The surface this nanobody covers is mostly strand, bordered by loops, with small and nonpolar side chains, exposed backbone and a few polar groups. It belongs to a type IV pilus biogenesis protein from Rhodobacterales, possibly a single domain of it.

Target: MTQSTPAPSNATTAQAATQENTLPLTGVTLIGTVIAPSGPTAFVRLARGAVKRVTPGDRINGAIVAAIGEGTLHLQRGSSVTALTMPGS

Starting nanobody: EVQLVESGGGVVQPGGSLRLSCVASRILSSDNPMAWYRQTPGNQRDWLATILSGNIKVYADSVKGRFTVSRDNAKNTVYLQMNSLRPEDTALYYCRDLNDGYWGQGTLVTVSS

Computed backbone of the complex, before any changes:
């Protein structure tokens, strides 16, 4: 709990989980959305370049994927809501 | 661990209105993102709307302008107001706690003359 527990120097498993929950949403880019009968899907590029496919209820860097529209993605972490839109639609 | 109970479903004529309720078995944070889905036989559940922190509301295009999601935190309840109902809105309606992934058991809405 002290000061250093979220620090990256701790056990690998705890460090990985902590870092995912604290990673910023800066650099996360919405690159696509697909509307399907089972629900919408979004494709995002993470800051490090990886592409992730998400649906409502999934998480990105600890934020909840709360809603997906055509060309839009809403993320929520705690009480903070971030809306991503497709570049240059 | 959390149980969600939907209610308010029923039979209504086209053009009619219904209000669905979703009550959680324990108090959820007023910031908790809550969503509504619906399911017809043989199909997967369709996402309809989410109410996020700050009373931000997002809707699927198929229901935008006809459905309104809302929340009464004092009653630990999320609502779905459905107006201008059509026969294609006939489905089993579910609420979902997006924070922990819990689903309700559903409430049936039938729109027919």
């Amino acid at each position: 709990m002290t000061q250093s527990t979220p620090a990256p120097s701790n056990a690998t498993t705890a460090q990985a989980a902590t870092q995912e929950n604290t990673l910023p949403l800066t650099g996360v880019t919405l690159i696509g959305t697909v509307i399907a009968p089972s629900g919408p899907t979004a494709f995002v590029r993470l800051a490090r370049g990886a592409v992730k496919r998400v649906t409502p209820g999934d998480r990105i860097n600890g934020a909840i994927v709360a809603a997906i529209g055509e060309g839009t993605l809403h993320l929520q972490r705690g009480s903070s809501v971030t809306a991503l839109t497709m570049p240059g639609s | 661990e959390v149980q969600l109970v939907e209610s308010g479903g029923g039979v209504v004529q086209p053009g009619g209105s219904l209000r669905l309720s979703c009550v959680a078995s324990r108090i959820l944070s007023s910031d908790n993102p809550m969503a509504w889905y619906r399911q017809t036989p043989g199909n997967q559940r369709d996402w309809l709307a989410t109410i996020l922190s700050g009373n931000i509301k997002v809707y699927a295009d198929s229901v935008k302008g006809r459905f309104t999601v809302s929340r009464d935190n004092a009653k630990n309840t999320v609502y779905l107001q459905m107006n201008s109902l059509r026969p294609e809105d006939t489905a089993l309606y579910y609420c979902r706690d997006l924070n922990d992934g819990y689903w309700g058991q559903g409430t049936l809405v039938t729109v027919s003359s």

Every structure here is computed, and every effect on binding is judged from those models rather than measured. Numbering runs sequentially along each chain, not by an antibody scheme.

At the start, the binder's CDR2 lies over the target's A66, A67, H74 and V81. CDR1 meets the target's I64, Q76 and S79, while CDR3 reaches toward its P56, R59 and I64. Each mutant is built from the best design so far, called the reference, and compared with it.

With L to I at position 28 and S to A at position 53, does the binder hold the target more weakly or more strongly?

Prediction: More strongly, most likely. Position 28, in CDR1, has no lasting target contact with either side chain. In CDR2, A53 loses serine's hydrogen bond to the backbone of the target's S79, but still touches that residue and keeps its own backbone bond to the target's Q76. The hydroxyl seems dispensable, though neither mutation can be credited alone. Both enter the reference.

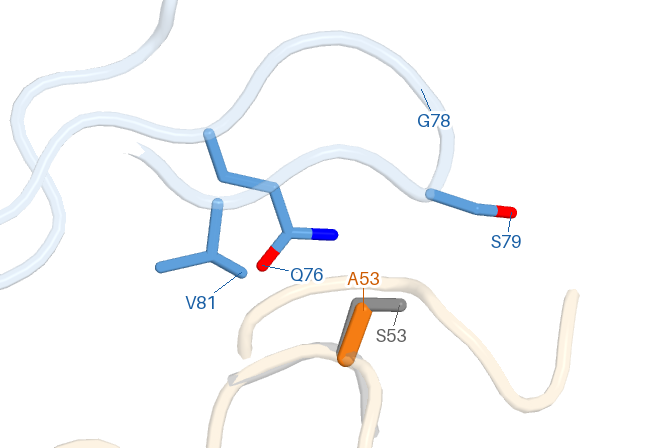
S to A at position 53, with the old side chain gray, the new one orange and target residues Q76, G78, S79 and V81 blue. In every panel, a dashed line is a polar contact in that particular model; some don't hold up in repeat predictions, and the text doesn't count them.

How would you describe the effect of L to R at position 52?

Prediction: Severely impaired binding. The binder's L52 rests against the target's A66 and V81, and with arginine the model finds no reliable placement. A long, charged side chain probably suits this nonpolar patch poorly.

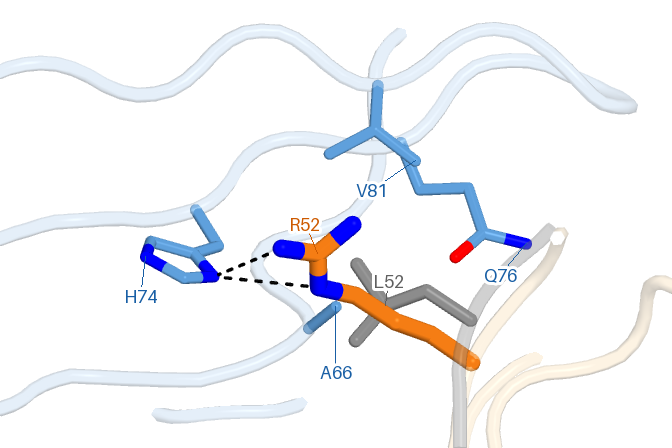
L to R at position 52, with target A66, H74, Q76 and V81.

Does L to M at position 98 cost the binder its grip?

Prediction: No, its grip tightens. In CDR3, leucine touches the target's I64 and A66. Methionine keeps A66 and trades I64 for the target's P56 and G57, while the binder's P33 also leaves I64. A flexible, unbranched chain may follow this surface better. M98 is carried forward.

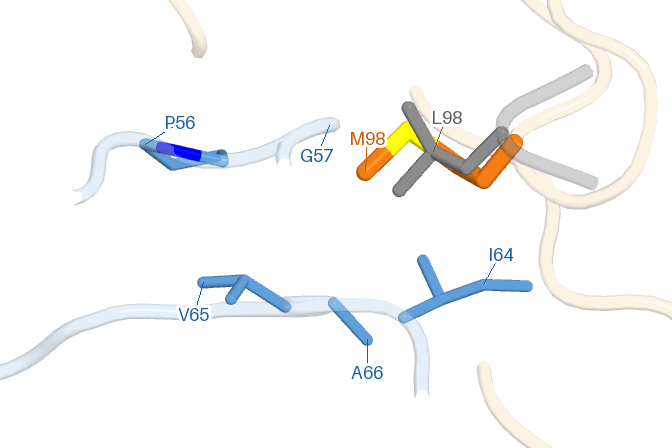
L to M at position 98, with target P56, G57, I64, V65 and A66.

Would ordering V to F at position 58 give us a better binder?

Prediction: No, a far worse one. Both side chains meet the target's A67 and H74, so the ring finds no new partner and may be too bulky. The binder's M98 also loses touch with the target's G57.

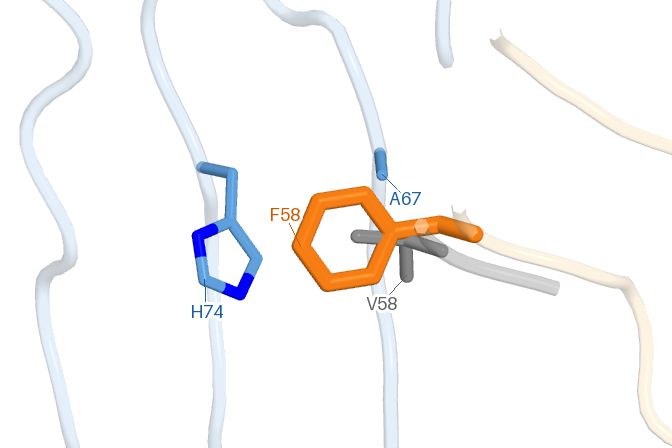
V to F at position 58, with target A67 and H74.

Is V to A at position 58 favorable or unfavorable?

Prediction: Neither; it looks neutral. Alanine only grazes the target's A67 and H74, but the binder's L52 now reaches H74, perhaps compensating. The binder's M98 loses the target's G57 here too, so that contact seems to matter little. The reference keeps valine.

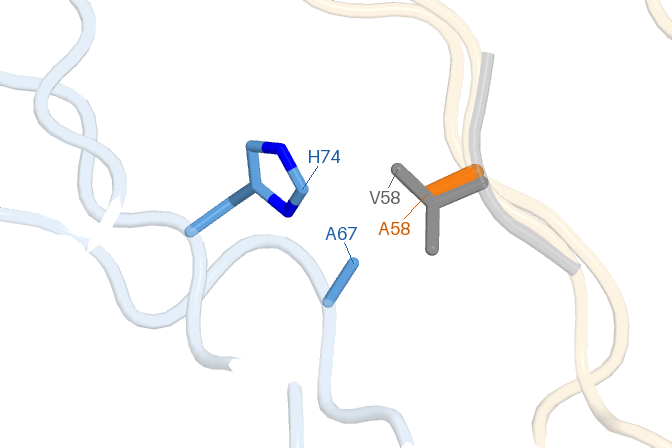
V to A at position 58, with target A67 and H74.

Does V in place of L at position 52 bind worse than the reference?

Prediction: Yes, it is worse. Valine retains the target's V81 but not A66, and the binder's I56 and M98 lose the target's V81 and G57, respectively. The shorter side chain probably cannot span the patch.

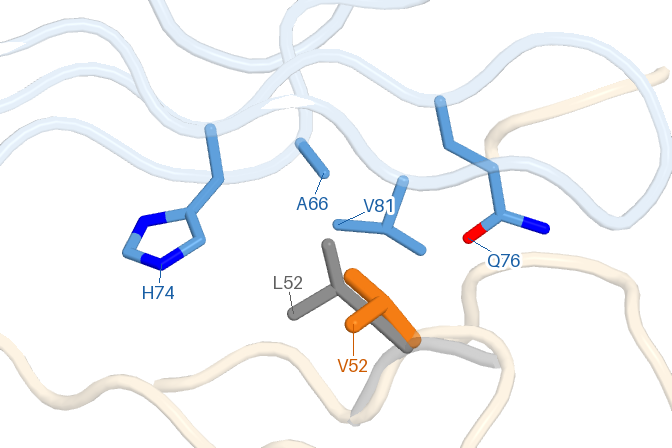
L to V at position 52, with target A66, H74, Q76 and V81.

Is binding weaker or stronger with N to R at position 99?

Prediction: Probably neither; roughly equal. Both CDR3 residues touch the target's I64 and hydrogen-bond to its R59 through their own backbone. Such a bond needs no particular side chain, which may explain the tolerance. Asparagine stays.

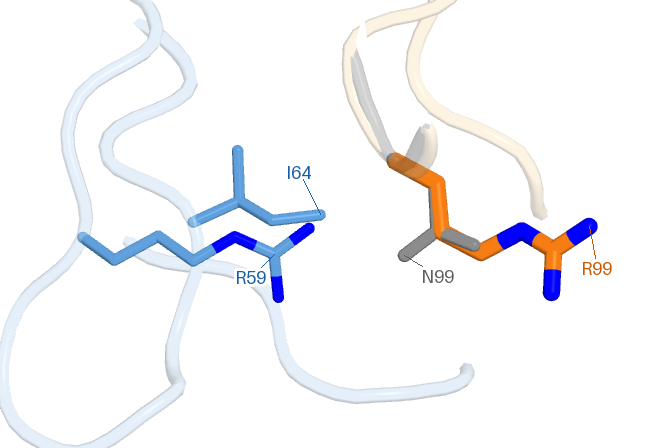
N to R at position 99, with target R59 and I64.

What does R to I at position 96 do to binding?

Prediction: It impairs binding severely. The mutant has no dependable modelled complex, although in the reference the binder's R96 only brushes the target's P56 and G57. Such light contact does not explain the loss; arginine may help support CDR3.

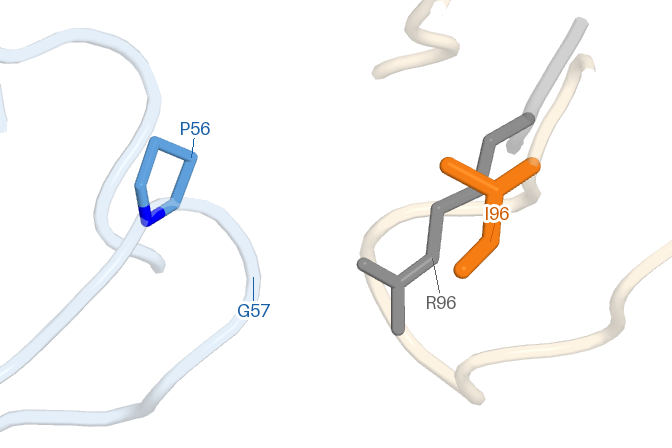
R to I at position 96, with target P56 and G57.

Would L to I at position 52 loosen the hold on the target?

Prediction: Yes, greatly. Isoleucine keeps the target's A66 and V81 and adds H74, so the contacts do not explain the drop. Like valine, it branches next to the backbone, a shape that may fit badly here.

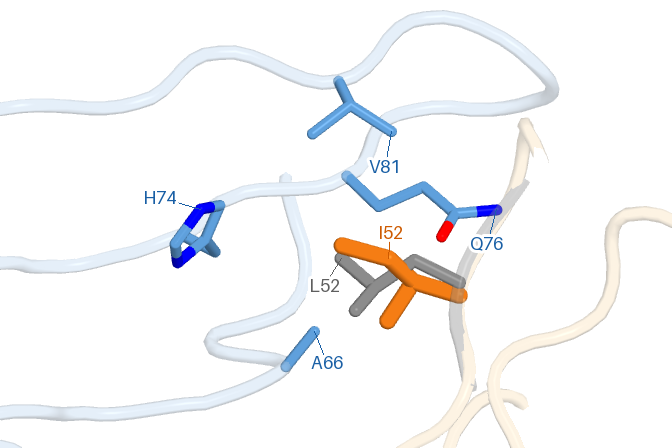
L to I at position 52, with target A66, H74, Q76 and V81.

Do we get a better binder from V to S at position 58?

Prediction: No, a worse one. Serine hardly reaches the target's A67 and H74. Alanine is tolerated with similarly faint contact, so the hydroxyl is a likelier cause than small size.

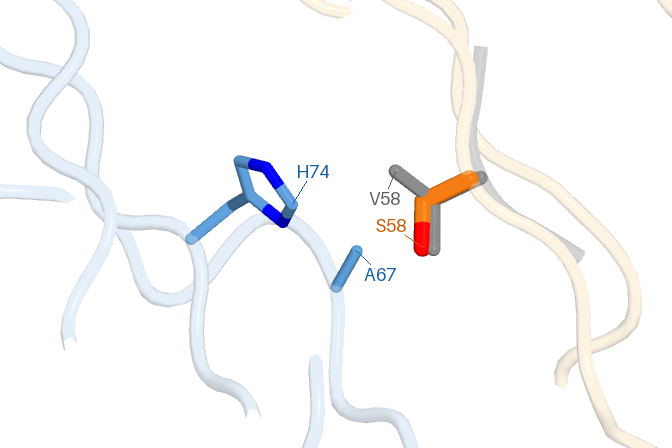
V to S at position 58, with target A67 and H74.

Does I to D at position 56 favor binding or disfavor it?

Prediction: It is unfavorable. In CDR2, isoleucine leans on the target's V81, whereas aspartate holds no lasting contact. Elsewhere, the binder's Q44 gains a hydrogen bond to the backbone of the target's S38, and its D31 loses one to the target's S79. Losing nonpolar cover over V81 plausibly contributes.

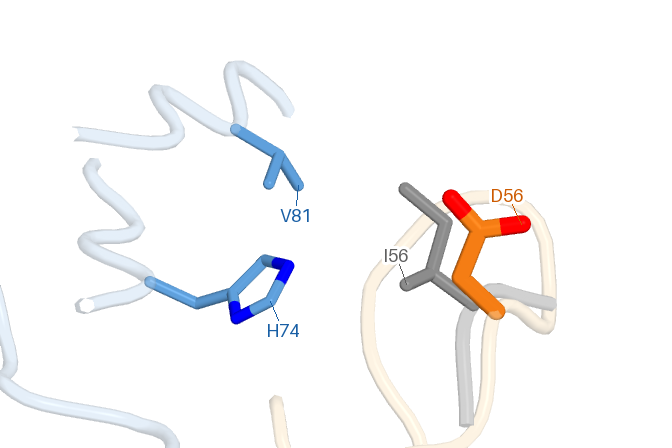
I to D at position 56, with target H74 and V81.

Is a mutant combining V to F at position 58 with N to R at position 99 worse than the reference?

Prediction: Yes, far worse. F58 still meets the target's A67 and H74, and R99 its R59 and I64. The binder's D61 moves away from the target's like-charged E70, without rescuing the result. The single mutants point to phenylalanine as the cause.

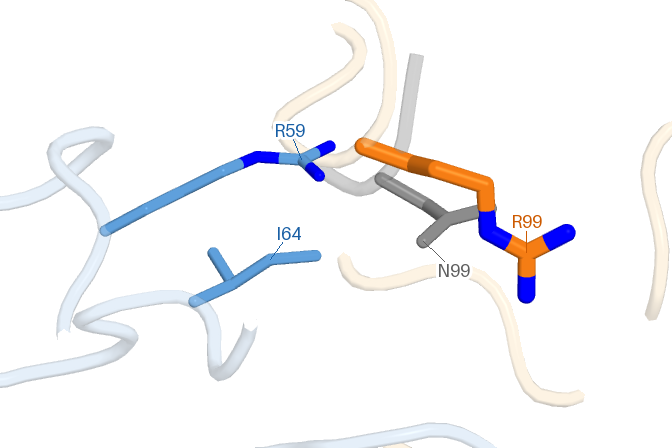
N to R at position 99, with target R59 and I64.

Should I to Y at position 56 weaken or strengthen binding?

Prediction: Weaken it, most likely. Tyrosine touches and hydrogen-bonds to the target's H74 but gives up its V81. As with aspartate, leaving V81 accompanies a decline, and the new bond apparently cannot repay it.

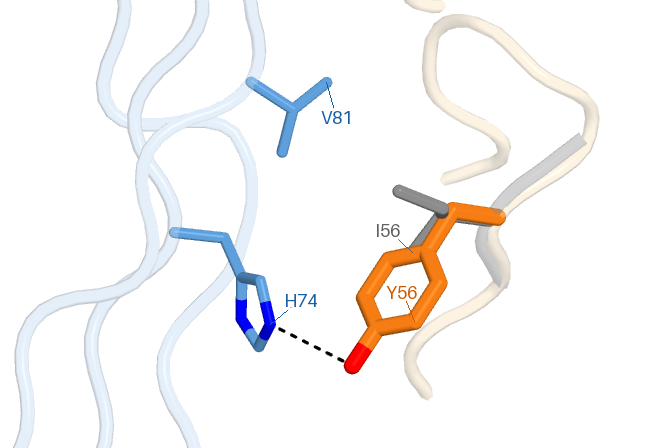
I to Y at position 56, with target H74 and V81.

How does binding respond to G to D at position 101?

Prediction: It improves. Neither CDR3 residue holds a lasting target contact, so the effect is probably indirect. The binder's M98 gains a backbone hydrogen bond to the target's R59, and its P33 regains the target's I64, while the binder's D31 loses its bond to the target's S79. Replacing flexible glycine may steady the loop. D101 joins the reference.

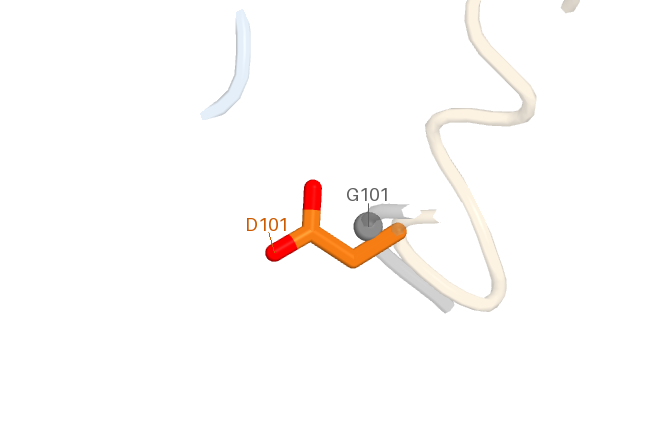
G to D at position 101, with no target residue near enough to draw.

Does the binder lose grip with V to T at position 58?

Prediction: Yes, its grip loosens. Threonine resembles valine in shape and still meets the target's A67 and H74, and the binder's D31 even recovers its bond to the target's S79. Together with serine, this suggests that a hydroxyl is unwelcome here.

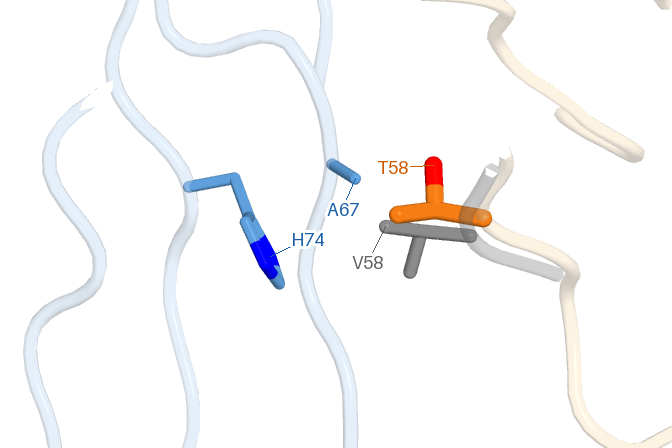
V to T at position 58, with target A67 and H74.

Would D to Y at position 31, together with T to D at position 50, make a better binder?

Prediction: No, a far worse one. In the reference, D31 touches the target's S79 and bonds through its backbone to the target's Q76. T50, in CDR2, sits against the target's A66 and hydrogen-bonds to its backbone. The mutant yields no trustworthy complex. Burying aspartate could be costly, but the two mutations cannot be separated.

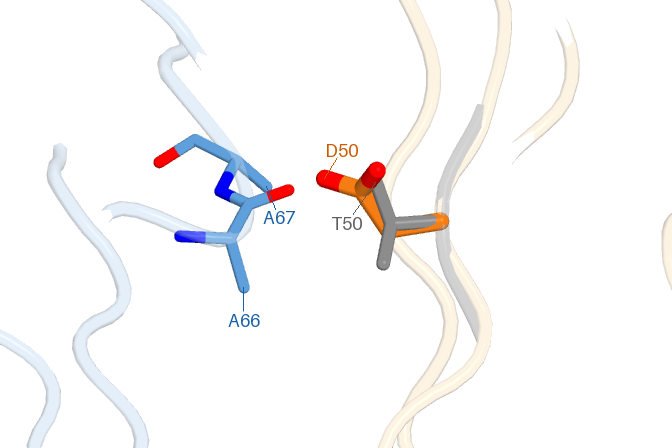
T to D at position 50, laid onto the earlier design's pose, with target A66 and A67.

Is M to L at position 98 favorable or unfavorable?

Prediction: Unfavorable. Leucine keeps the target's A66 but loses both its P56 and the backbone bond to its R59. Methionine thus comes out ahead in two backgrounds, probably through its reach.

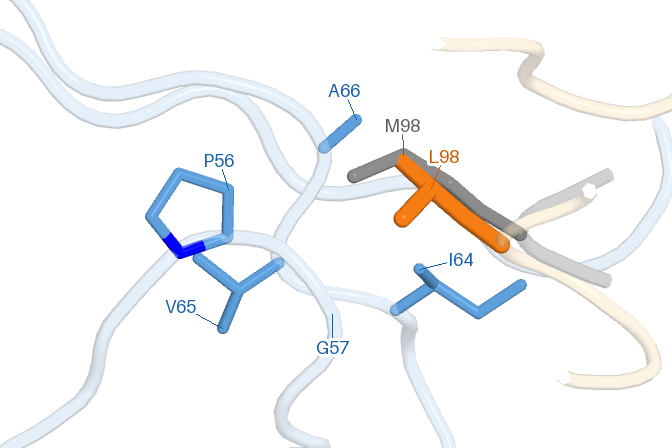
M to L at position 98, with target P56, G57, I64, V65 and A66.

Does P to S at position 33 leave us worse off than the reference?

Prediction: Yes, binding is worse. This CDR1 proline nestles against the target's I64 and Q76. Serine hydrogen-bonds to Q76 but leaves I64, as does the binder's N99. The polar bond seems a poor exchange for that nonpolar contact.

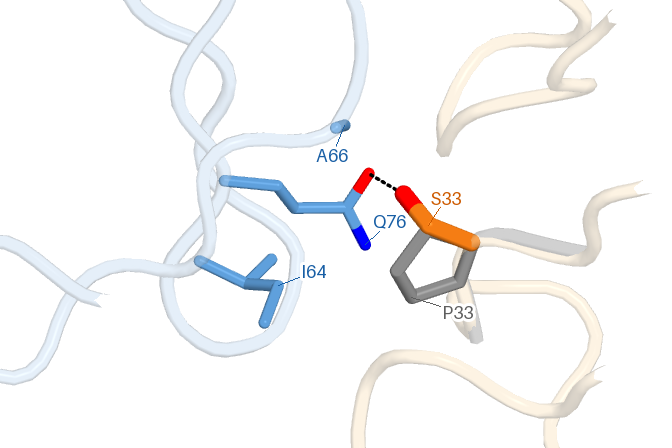
P to S at position 33, with target I64, A66 and Q76.

Is binding weaker or stronger with P to Y at position 33 and M to F at position 98?

Prediction: Much weaker, most likely. The reference uses P33 against the target's I64 and Q76, and M98 against its P56, R59 and A66. With both rings, no convincing binding arrangement emerges. Crowding is plausible, but neither mutation can be blamed alone.

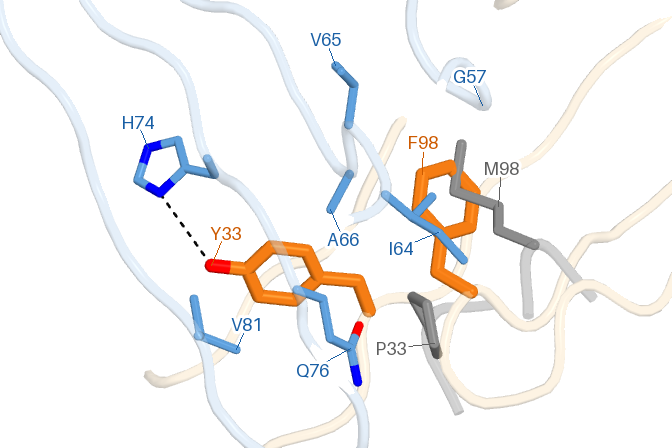
P to Y at position 33 and M to F at position 98, with target G57, I64, V65, A66, H74, Q76 and V81.

The best design carries L to I at position 28, S to A at position 53, L to M at position 98 and G to D at position 101. It is predicted to bind far better than the start, with a confidently modelled interface.

Final nanobody: EVQLVESGGGVVQPGGSLRLSCVASRIISSDNPMAWYRQTPGNQRDWLATILAGNIKVYADSVKGRFTVSRDNAKNTVYLQMNSLRPEDTALYYCRDMNDDYWGQGTLVTVSS

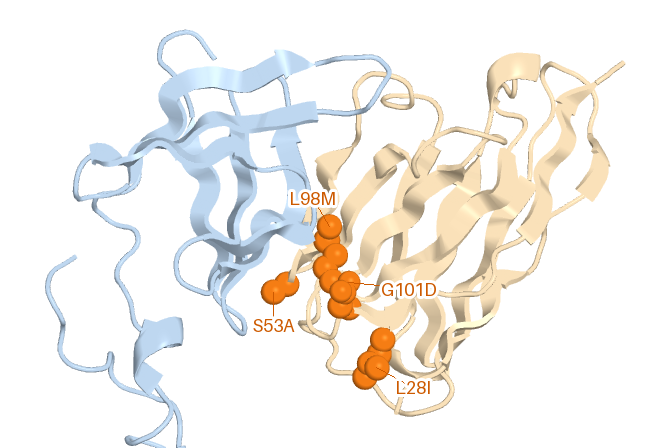
The whole final complex, with the target pale blue, the binder pale orange and side chains that differ from the start as orange spheres.

So what does this target want? The predictions favor closely fitted nonpolar side chains on the binder: L52 over the target's A66, H74 and V81, I56 on its V81, P33 on its I64 and Q76, and M98 across its P56 and A66. Binder position 58 does best small and nonpolar, as valine or alanine.

Hydrogen bonds involving backbone complete the modelled interface. The binder's D31 and A53 bond to the target's Q76, its M98 and N99 to the target's R59, and its T50 to the target's A66. From the framework, Y37 bonds to the target's P56, while W47 covers the target's P40, P56 and A67, though neither is tested by mutation.

The predictions also favor keeping R96 and choosing aspartate over glycine at binder position 101, despite little or no direct contact. They argue against charge or branching next to the backbone at binder position 52, a bulky ring or hydroxyl at 58, and trading nonpolar contact for a hydrogen bond at 33 or 56.